User: How does a small helical binder grip a site where oily phenylalanine, leucine and methionine side chains lie among charged and polar groups? It has to cover the former without stranding the latter away from water. The target is 4-hydroxyphenylpyruvate dioxygenase from Burkholderiales, and the binder is a 69-residue minibinder.

Target sequence: MDFEPLPGADLHPEGLGLTYIDHLTNNVYRGRMAELAEFYERIFNFREIRYFDIEGQATGVKSKAMTSPCGKIRIPINEEGNDKAGQIQEYLDMYHGEGIQHIALGSTNLYDTVDGLQMNGIKLLNTSETYYELLPKRIPELQEPISELLARNILVDGQPGELLLQIFSENQLGPIFFEFIQRKGNSGFGEGNFKALFETMELDQMRRGVLKT

Starting binder: SEEEMEELLDKLGENMNVLYQLMFAIQEGVSLEEFYEQLLEQARDAGDEDMAEIAQAMLDIVRERAAQQ

Co-folded model of the target and the binder:
């Protein structure tokens, strides 16, 4: 196979292939979500997306996502869904105000990005081999090289032709965490990986006989 | 049932903060039982009855499956 140069090779020979901000998660105080959303809509002509299911009372978090007209800029906005303290309020207290909890950076080749991040000493979250053992059943006819995903702990969501590759860092600036993402046709946020990781952990624990005794 | 567990997992996966917490739990080697115990405690401390109900249901499922090994 004639391997094409990495998408960023001609444009960023010394970079890690991170070329854009895919999305930012904004935390706001209770009651401020509609105001910020209206600001984005009025000033920047952003539009609301309903890709984030609002869990309502079950999670205590209200969420709304704004997107640019072209769809390339996405800003999830989160606020506490009730009067009681939760994770959003804990973030706001730690940061003494509203701000960004999560920064997702888009990559032209996530395999090279991960290699570069690790060479620079960035710690990325690990994923067990069992996740990759189950992956072909979860996404049949996956065209990504599973051995290369496993080697780099890269997570996959979506379906053939509409894939999302993602991985998260341990390095946070306070409560802020980073995500590194490569979209191969999928416009989601990796929601399917919760179920996949749950099943992975359950199988791992069953195989080791490790349920705390 | 399996359908009830899938529905609960879908609800949890739609909450990016819970998804991120699970990923950190995996990194720290926290068991599924321990993860849901912590989630349940957090929900009860916050008075989030809906999340506490979901967390309790998942904790029951995890414990039951562990007992069947």
């Amino acid at each position: 196979m004639d391997f094409e140069p990495l998408p960023g090779a001609d444009l960023h020979p010394e970079g890690l292939g991170l070329t854009y901000i895919d999305h930012l998660t904004n935390n706001v105080y209770r009651g401020r979500m509609a105001e910020l959303a209206e600001f984005y809509e009025r000033i920047f002509n952003f539009r609301e997306i309903r890709y984030f299911d609002i869990e309502g009372q079950a999670t205590g978090v209200k969420s709304k996502a704004m997107t640019s007209p072209c769809g390339k800029i996405r800003i999830p906005i989160n606020e506490e869904g009730n009067d009681k303290a939760g994770q959003i309020q804990e973030y706001l207290d730690m940061y003494h105000g509203e701000g960004i909890q999560h920064i997702a950076l888009g990559s032209t080749n996530l395999y090279d990005t991960v290699d570069g991040l690790q060479m620079n000493g960035i710690k990325l979250l690990n994923t067990s081999e069992t996740y990759y053992e189950l992956l072909p059943k979860r996404i049949p006819e996956l065209q990504e090289p599973i051995s290369e995903l496993l080697a780099r702990n890269i997570l996959v969501d979506g379906q053939p032709g509409e894939l999302l590759l993602q991985i998260f860092s341990e390095n946070q600036l306070g409560p802020i965490f980073f995500e590194f993402i490569q979209r191969k046709g999928n416009s989601g946020f990796g929601e399917g990986n919760f179920k996949a990781l749950f099943e992975t952990m359950e199988l791992d624990q069953m195989r080791r006989g490790v349920l705390k005794t | 049932s399996e359908e009830e567990m899938e529905e609960l997992l879908d609800k949890l996966g739609e909450n990016m903060n819970v998804l991120y917490q699970l990923m950190f739990a995996i990194q720290e080697g926290v068991s599924l039982e321990e993860f849901y115990e912590q989630l349940l405690e957090q929900a009860r401390d916050a008075g989030d009855e809906d999340m506490a109900e979901i967390a309790q249901a998942m904790l029951d499922i995890v414990r039951e499956r562990a007992a069947q090994q």

Reply: The binder's four helices meet a helical stretch of the target bearing Phe194, Leu197, Phe198 and Met201. Its second helix also reaches the target's Phe168 and Phe177, on strands, and Leu125, in a loop. Every structure and outcome here reflects how a prediction model sees the interface, and none comes from an experiment.

User: What happens when the binder's Tyr20 is changed to His?

Reply: Computed binding goes up. Tyr20, in helix 2, lies against the target's Phe168 and Phe177. Histidine keeps both, reaches target Leu125 and forms a hydrogen bond to the backbone of target Ser169. The smaller ring probably suits a spot that offers both aromatic surface and a polar partner. The binder also shifts, bringing its Met16 against target His102 and its Leu19 against target Phe168, while its Arg65 loses packing with target Glu202. This mutant becomes the parent sequence, on which further mutations are made and judged.

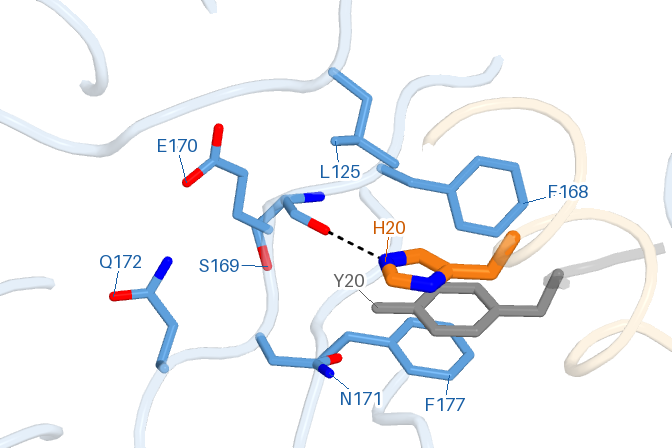
Tyr20 to His near target Leu125, Phe168, Ser169 and Phe177, with the old side chain in gray, the new one in orange and target residues in blue. These views use one predicted model apiece and draw its polar contacts as dashes; the text follows the consensus of the predictions, so the two can differ.

User: And Glu33 to Asp, in helix 3?

Reply: That is predicted to be tolerated, with no real change. Neither side chain makes a lasting contact with the target, and the charge is the same. The parent sequence keeps Glu33.

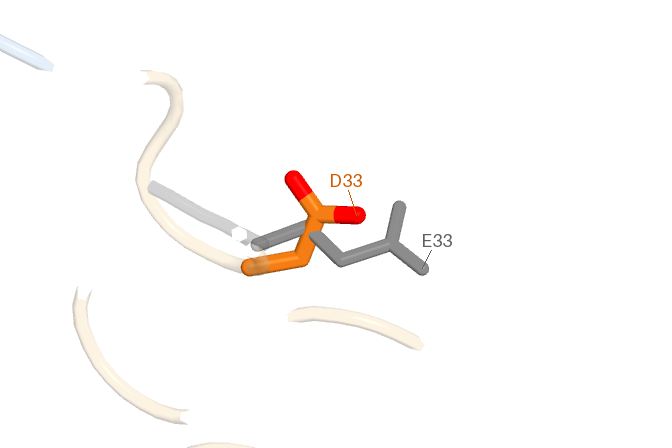
Glu33 to Asp, with no target residue near enough to be drawn.

User: What about Gln27 to Ser together with Phe35 to Trp?

Reply: The pair is strongly disfavored by the calculation. Gln27, in helix 2, hydrogen-bonds to the target's Glu170 and Asn126 backbone, and Phe35, in helix 3, rests on target Phe194. The mutant cannot be placed reliably, so its contacts are unknown. Serine may be too short or tryptophan too bulky, and neither is kept.

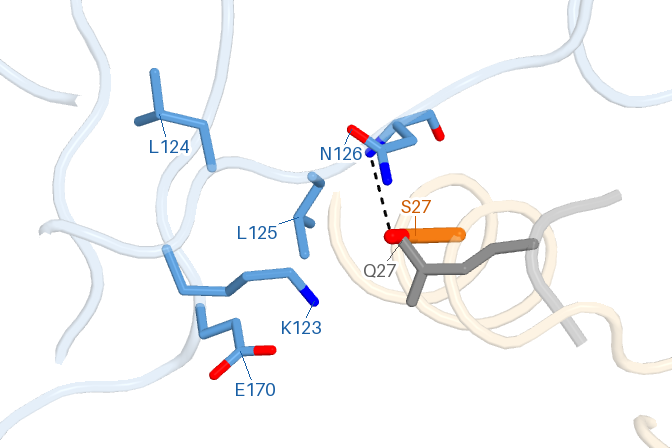
Gln27 to Ser beside target Leu125, Asn126 and Glu170.

User: How does Val18 to Ser fare?

Reply: Computed binding drops sharply. Val18, in helix 2, touches the ring of target Phe194, and with serine there the binder has no dependable position. A small hydroxyl-bearing side chain presumably covers the ring poorly and is costly to take out of water. Valine stays.

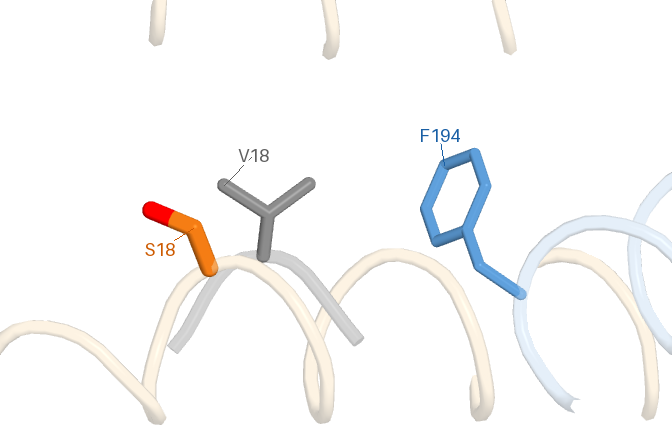
Val18 to Ser by target Phe194, with the mutant overlaid on the parent's pose.

User: Suppose Leu12 goes to Ser and Ser31 to Asp.

Reply: This is predicted to be very damaging, and the parent sequence stands. Leu12, in helix 1, also contacts target Phe194, whereas Ser31, in a loop, only grazes target Met201 and Gln205. No trustworthy arrangement emerges for the mutant. Lost nonpolar cover on Phe194 is a plausible cause, but the added charge could contribute.

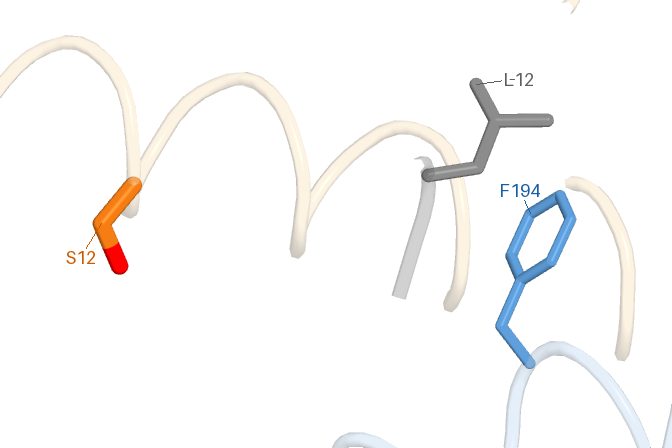
Leu12 to Ser by target Phe194, with the mutant overlaid on the parent's pose.

User: And Leu9 to Trp with Leu12 to Ala?

Reply: The calculation heavily disfavors them, so both leucines remain. Leu9, in helix 1, fits against the target's Phe194, Lys195 and Phe198, sharing Phe194 with the binder's Leu12. Where the mutant would sit is uncertain. Tryptophan may crowd the target, alanine may leave a gap, or both.

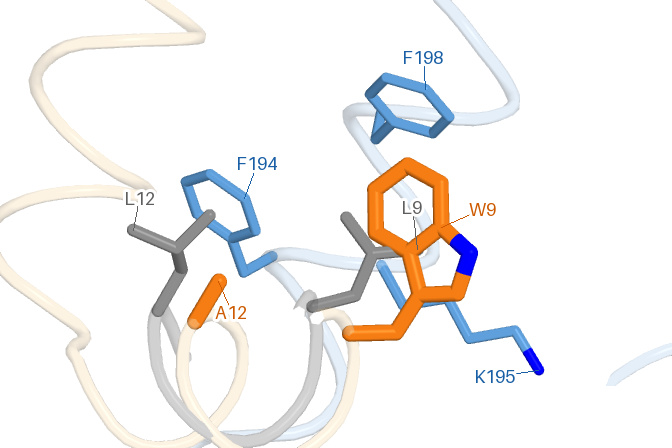
Leu9 to Trp and Leu12 to Ala, overlaid on the parent's pose near target Phe194, Lys195 and Phe198.

User: What comes of Met16 to Pro with His20 to Tyr?

Reply: Computed binding goes down a long way, and neither mutation is carried forward. Met16 lies against target His102 and Phe189, while proline finds no stable partner. Tyr20 keeps histidine's nonpolar contacts but hydrogen-bonds to target Asn171 instead of the Ser169 backbone. Tyrosine alone simply restores the starting binder, which trails by less, so proline likely adds to the harm. Lacking a backbone NH, it may also disturb helix 2.

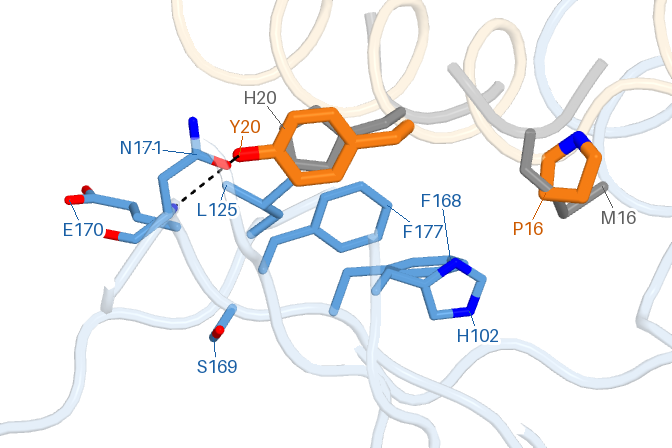
Met16 to Pro and His20 to Tyr near target His102, Phe168, Ser169 and Asn171, with the parent overlaid on the new pose.

User: How about Gly13 to Met and Arg65 to Glu?

Reply: Together they are predicted to be severely damaging and are dropped. Gly13, in helix 1, just brushes target Glu191 and Phe194, and Arg65, in helix 4, forms a salt bridge with target Glu202. The mutant has no convincing placement. Methionine may lack room where glycine sits, and glutamate would turn an attraction into a repulsion, but these effects cannot be separated.

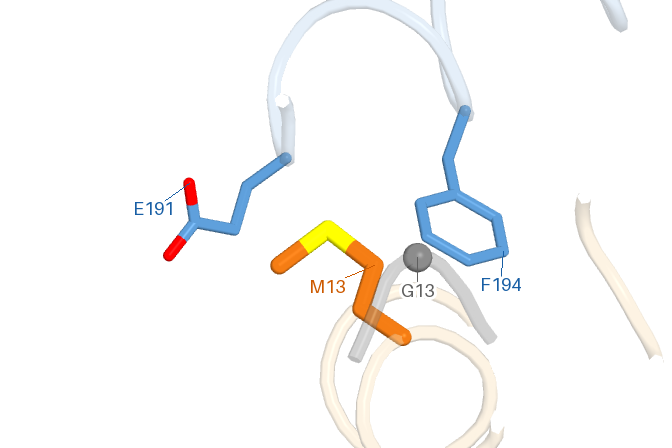
Gly13 to Met beside target Glu191 and Phe194.

User: What do Leu22 to Met and Val30 to Glu do?

Reply: They are predicted to be advantageous, and both enter the parent sequence. Leu22, in helix 2, contacts target Phe194 and Leu197. The longer, more flexible methionine retains these and extends to target Phe198 and Met201, although the binder's Met23 loses touch with Leu197. In the loop, Val30 skims target Met201 and Gln205, and glutamate does likewise while edging toward target Arg208. The wider packing of Met22 is an appealing explanation, though this mutant does not isolate it.

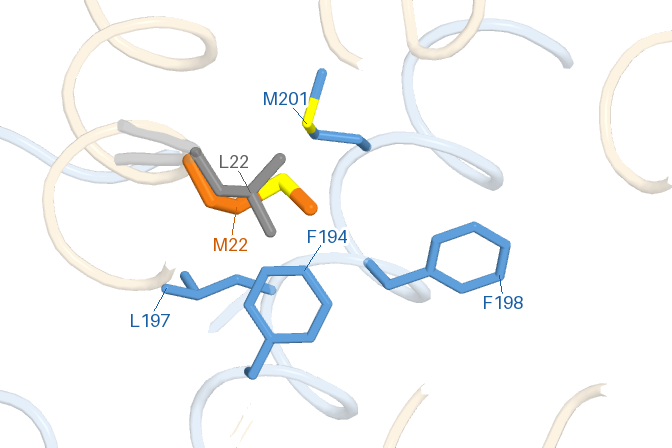
Leu22 to Met among target Phe194, Leu197, Phe198 and Met201.

User: And Leu19 to Met on its own?

Reply: The calculation favors it. Leu19, in helix 2, meets the target's Phe168, Asn193 and Phe194, and methionine adds Leu197. The binder's Met23 also regains that leucine, and its Gln27 settles against target Asn126. An unbranched chain may fit more easily between the target's strand and helix. Met19 joins the parent sequence.

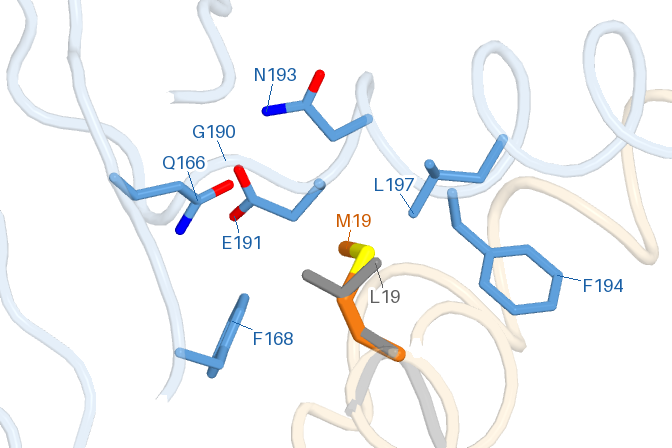
Leu19 to Met among target Phe168, Asn193, Phe194 and Leu197.

User: What if Gln27 goes to His?

Reply: Computed binding falls steeply, so glutamine is retained. Histidine preserves the hydrogen bond to the target's Asn126 backbone and touches Leu125, but loses the bond to Glu170. The binder's Asn17, Met19 and Met23 also part from target Phe177, Leu197 and Phe168, respectively. Glutamine's flexible amide seems able to bridge the polar partners as a ring cannot, which would also fit the earlier mutant with the short serine.

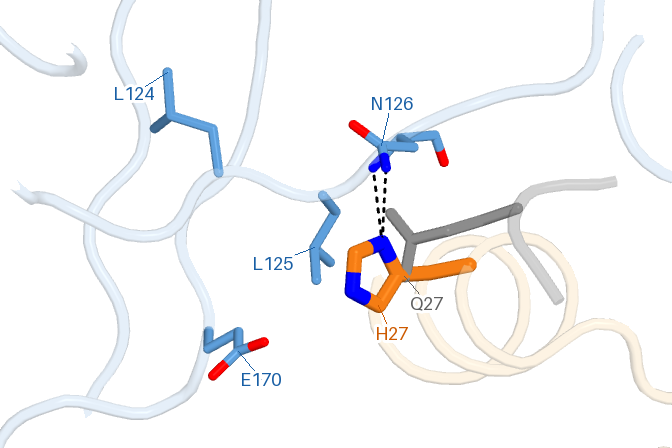
Gln27 to His beside target Leu125, Asn126 and Glu170.

User: How does Met22 to Thr with Leu32 to Trp turn out?

Reply: It is strongly disfavored by the calculation, leaving the parent sequence unchanged. Met22 spans the target's nonpolar helical face. Leu32, in helix 3, contacts target Phe198, Met201 and Glu202, and its backbone hydrogen-bonds to target Gln205. The mutant's position is unresolved. Threonine is short, polar and less suited to a helix, and tryptophan may not fit, so either could be responsible.

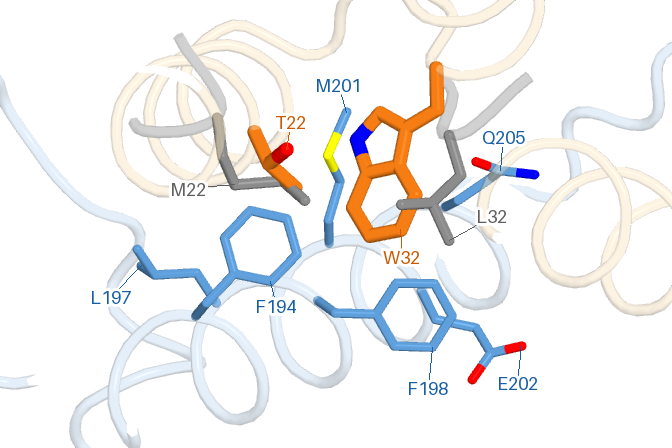
Met22 to Thr and Leu32 to Trp, overlaid on the parent's pose near target Phe194, Phe198, Met201 and Gln205.

User: And Glu30 to Leu?

Reply: Computed binding is essentially unchanged, and Glu30 stays. Either side chain only grazes target Met201 and Arg208. The binder's Met19 and Gln27 lose packing with target Leu197 and Asn126, respectively, at no evident cost. Charge at position 30 thus appears to matter little, which indirectly points to Met22 for the earlier gain.

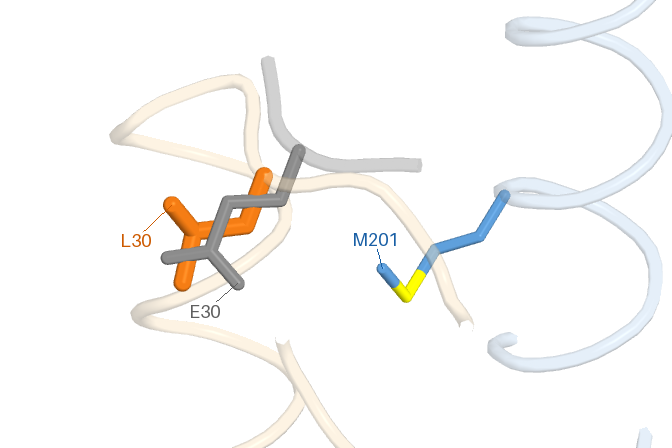
Glu30 to Leu near target Met201.

User: What about Asn17 to Leu plus Met23 to Leu?

Reply: These helix 2 mutations are predicted to be tolerated, without a gain, and are not adopted. In the parent, Asn17 touches target Phe177, and Met23 meets target Leu125, Leu155, Phe168 and Leu197. The mutant docks differently, with Leu17 brushing target Pro7 and Leu23 against target Pro13, Leu105, Phe178 and Phe180. The similar outcome therefore says little about how these leucines suit the original site.

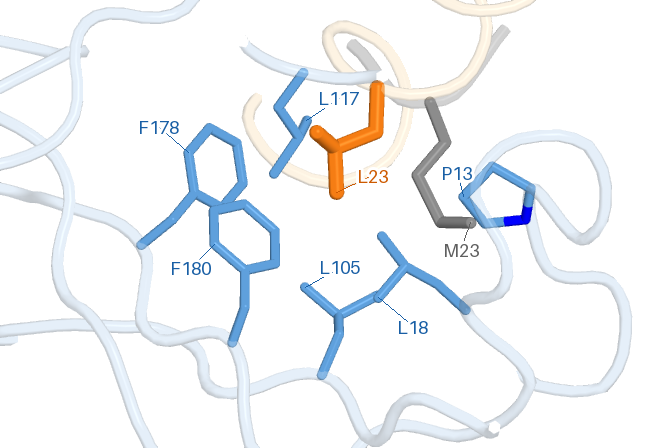
Met23 to Leu near target Pro13, Leu105, Phe178 and Phe180, with the parent overlaid on the new pose.

User: What is the effect of Glu6 to Asn?

Reply: Computed binding goes down. Glu6, in helix 1, lies along target Lys195 and forms a salt bridge with it, whereas neutral asparagine offers only a hydrogen bond. The binder shifts, and its Met16, Asn17 and Met19 leave target Phe168, Phe177 and Leu197, respectively. A new hydrogen bond from Asn17 to target Gln101 and a salt bridge from binder Glu49 to target Lys84 apparently do not compensate. Glu6 is kept.

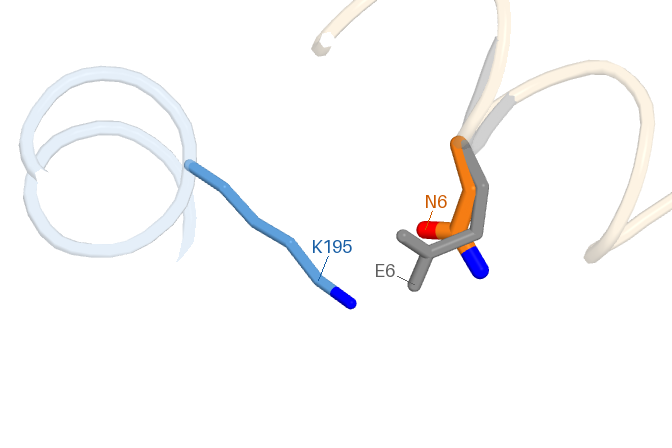
Glu6 to Asn by target Lys195, with the parent overlaid on the new pose.

User: And Met23 to Ala with Tyr36 to Phe?

Reply: This mutant is favored by the calculation and becomes the parent sequence. Alanine gives up methionine's broad packing and merely skims target Leu125, Asn126 and Leu197. The binder's Phe24 and Gln27 now reach Leu125, while its Met19 loses Leu197. In helix 3, Tyr36 contacts target Phe198, and phenylalanine adds Phe194. A small residue at 23 may let its neighbors close in, and a ring without a hydroxyl may better suit the aromatic patch, but neither mutation can be credited alone.

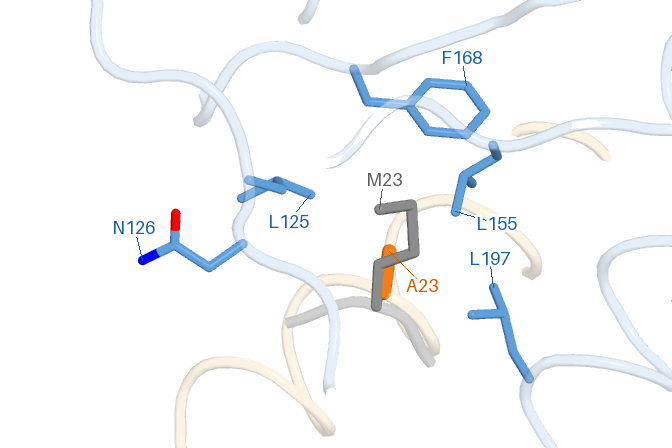
Met23 to Ala near target Leu125, Asn126, Leu155, Phe168 and Leu197.

User: Which design comes out best overall?

Reply: That last mutant, whose predicted binding is far better than the starting binder's and whose interface is modelled with confidence. It carries Leu19 to Met, Tyr20 to His, Leu22 to Met, Met23 to Ala, Val30 to Glu and Tyr36 to Phe.

Final binder: SEEEMEELLDKLGENMNVMHQMAFAIQEGESLEEFFEQLLEQARDAGDEDMAEIAQAMLDIVRERAAQQ

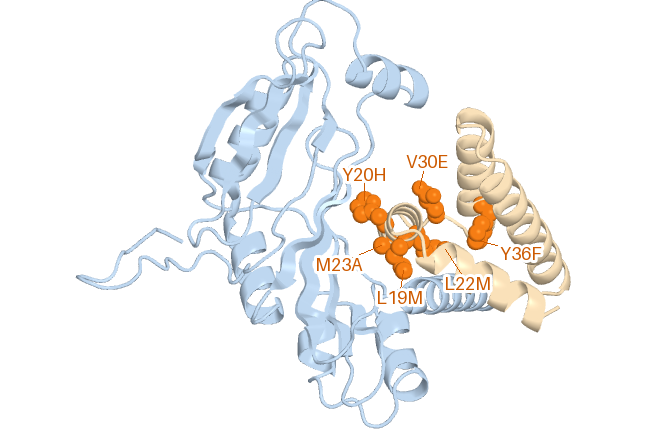
The whole final complex, with the target in pale blue, the binder in pale orange and side chains that differ from the start as orange spheres.

User: So what does this target want from a binder?

Reply: The predictions favor close nonpolar cover over the target's Phe194, Leu197, Phe198 and Met201. The binder supplies it with Leu9, Leu12, Val18, Ile26 and Leu32, aromatic rings at 35 and 36, and flexible methionines at 19 and 22. Around that patch they favor well-matched polar groups: His20 for the target's Ser169 backbone, Gln27 for its Asn126 backbone and Glu170, and Glu6 for its Lys195. The binder's Arg65 also pairs with target Glu202, though it is never changed alone. Binder positions 30 and 33 accept the substitutions tried, and 23 can be small, at least alongside Phe36.

The calculation argues against serine at 18, histidine at 27 and asparagine at 6. Less certainly, because the mutations come in pairs, it also warns against small or polar residues at 12 and 22, tryptophan at 9, 32 or 35, bulk at 13, proline at 16 and a reversed charge at 65.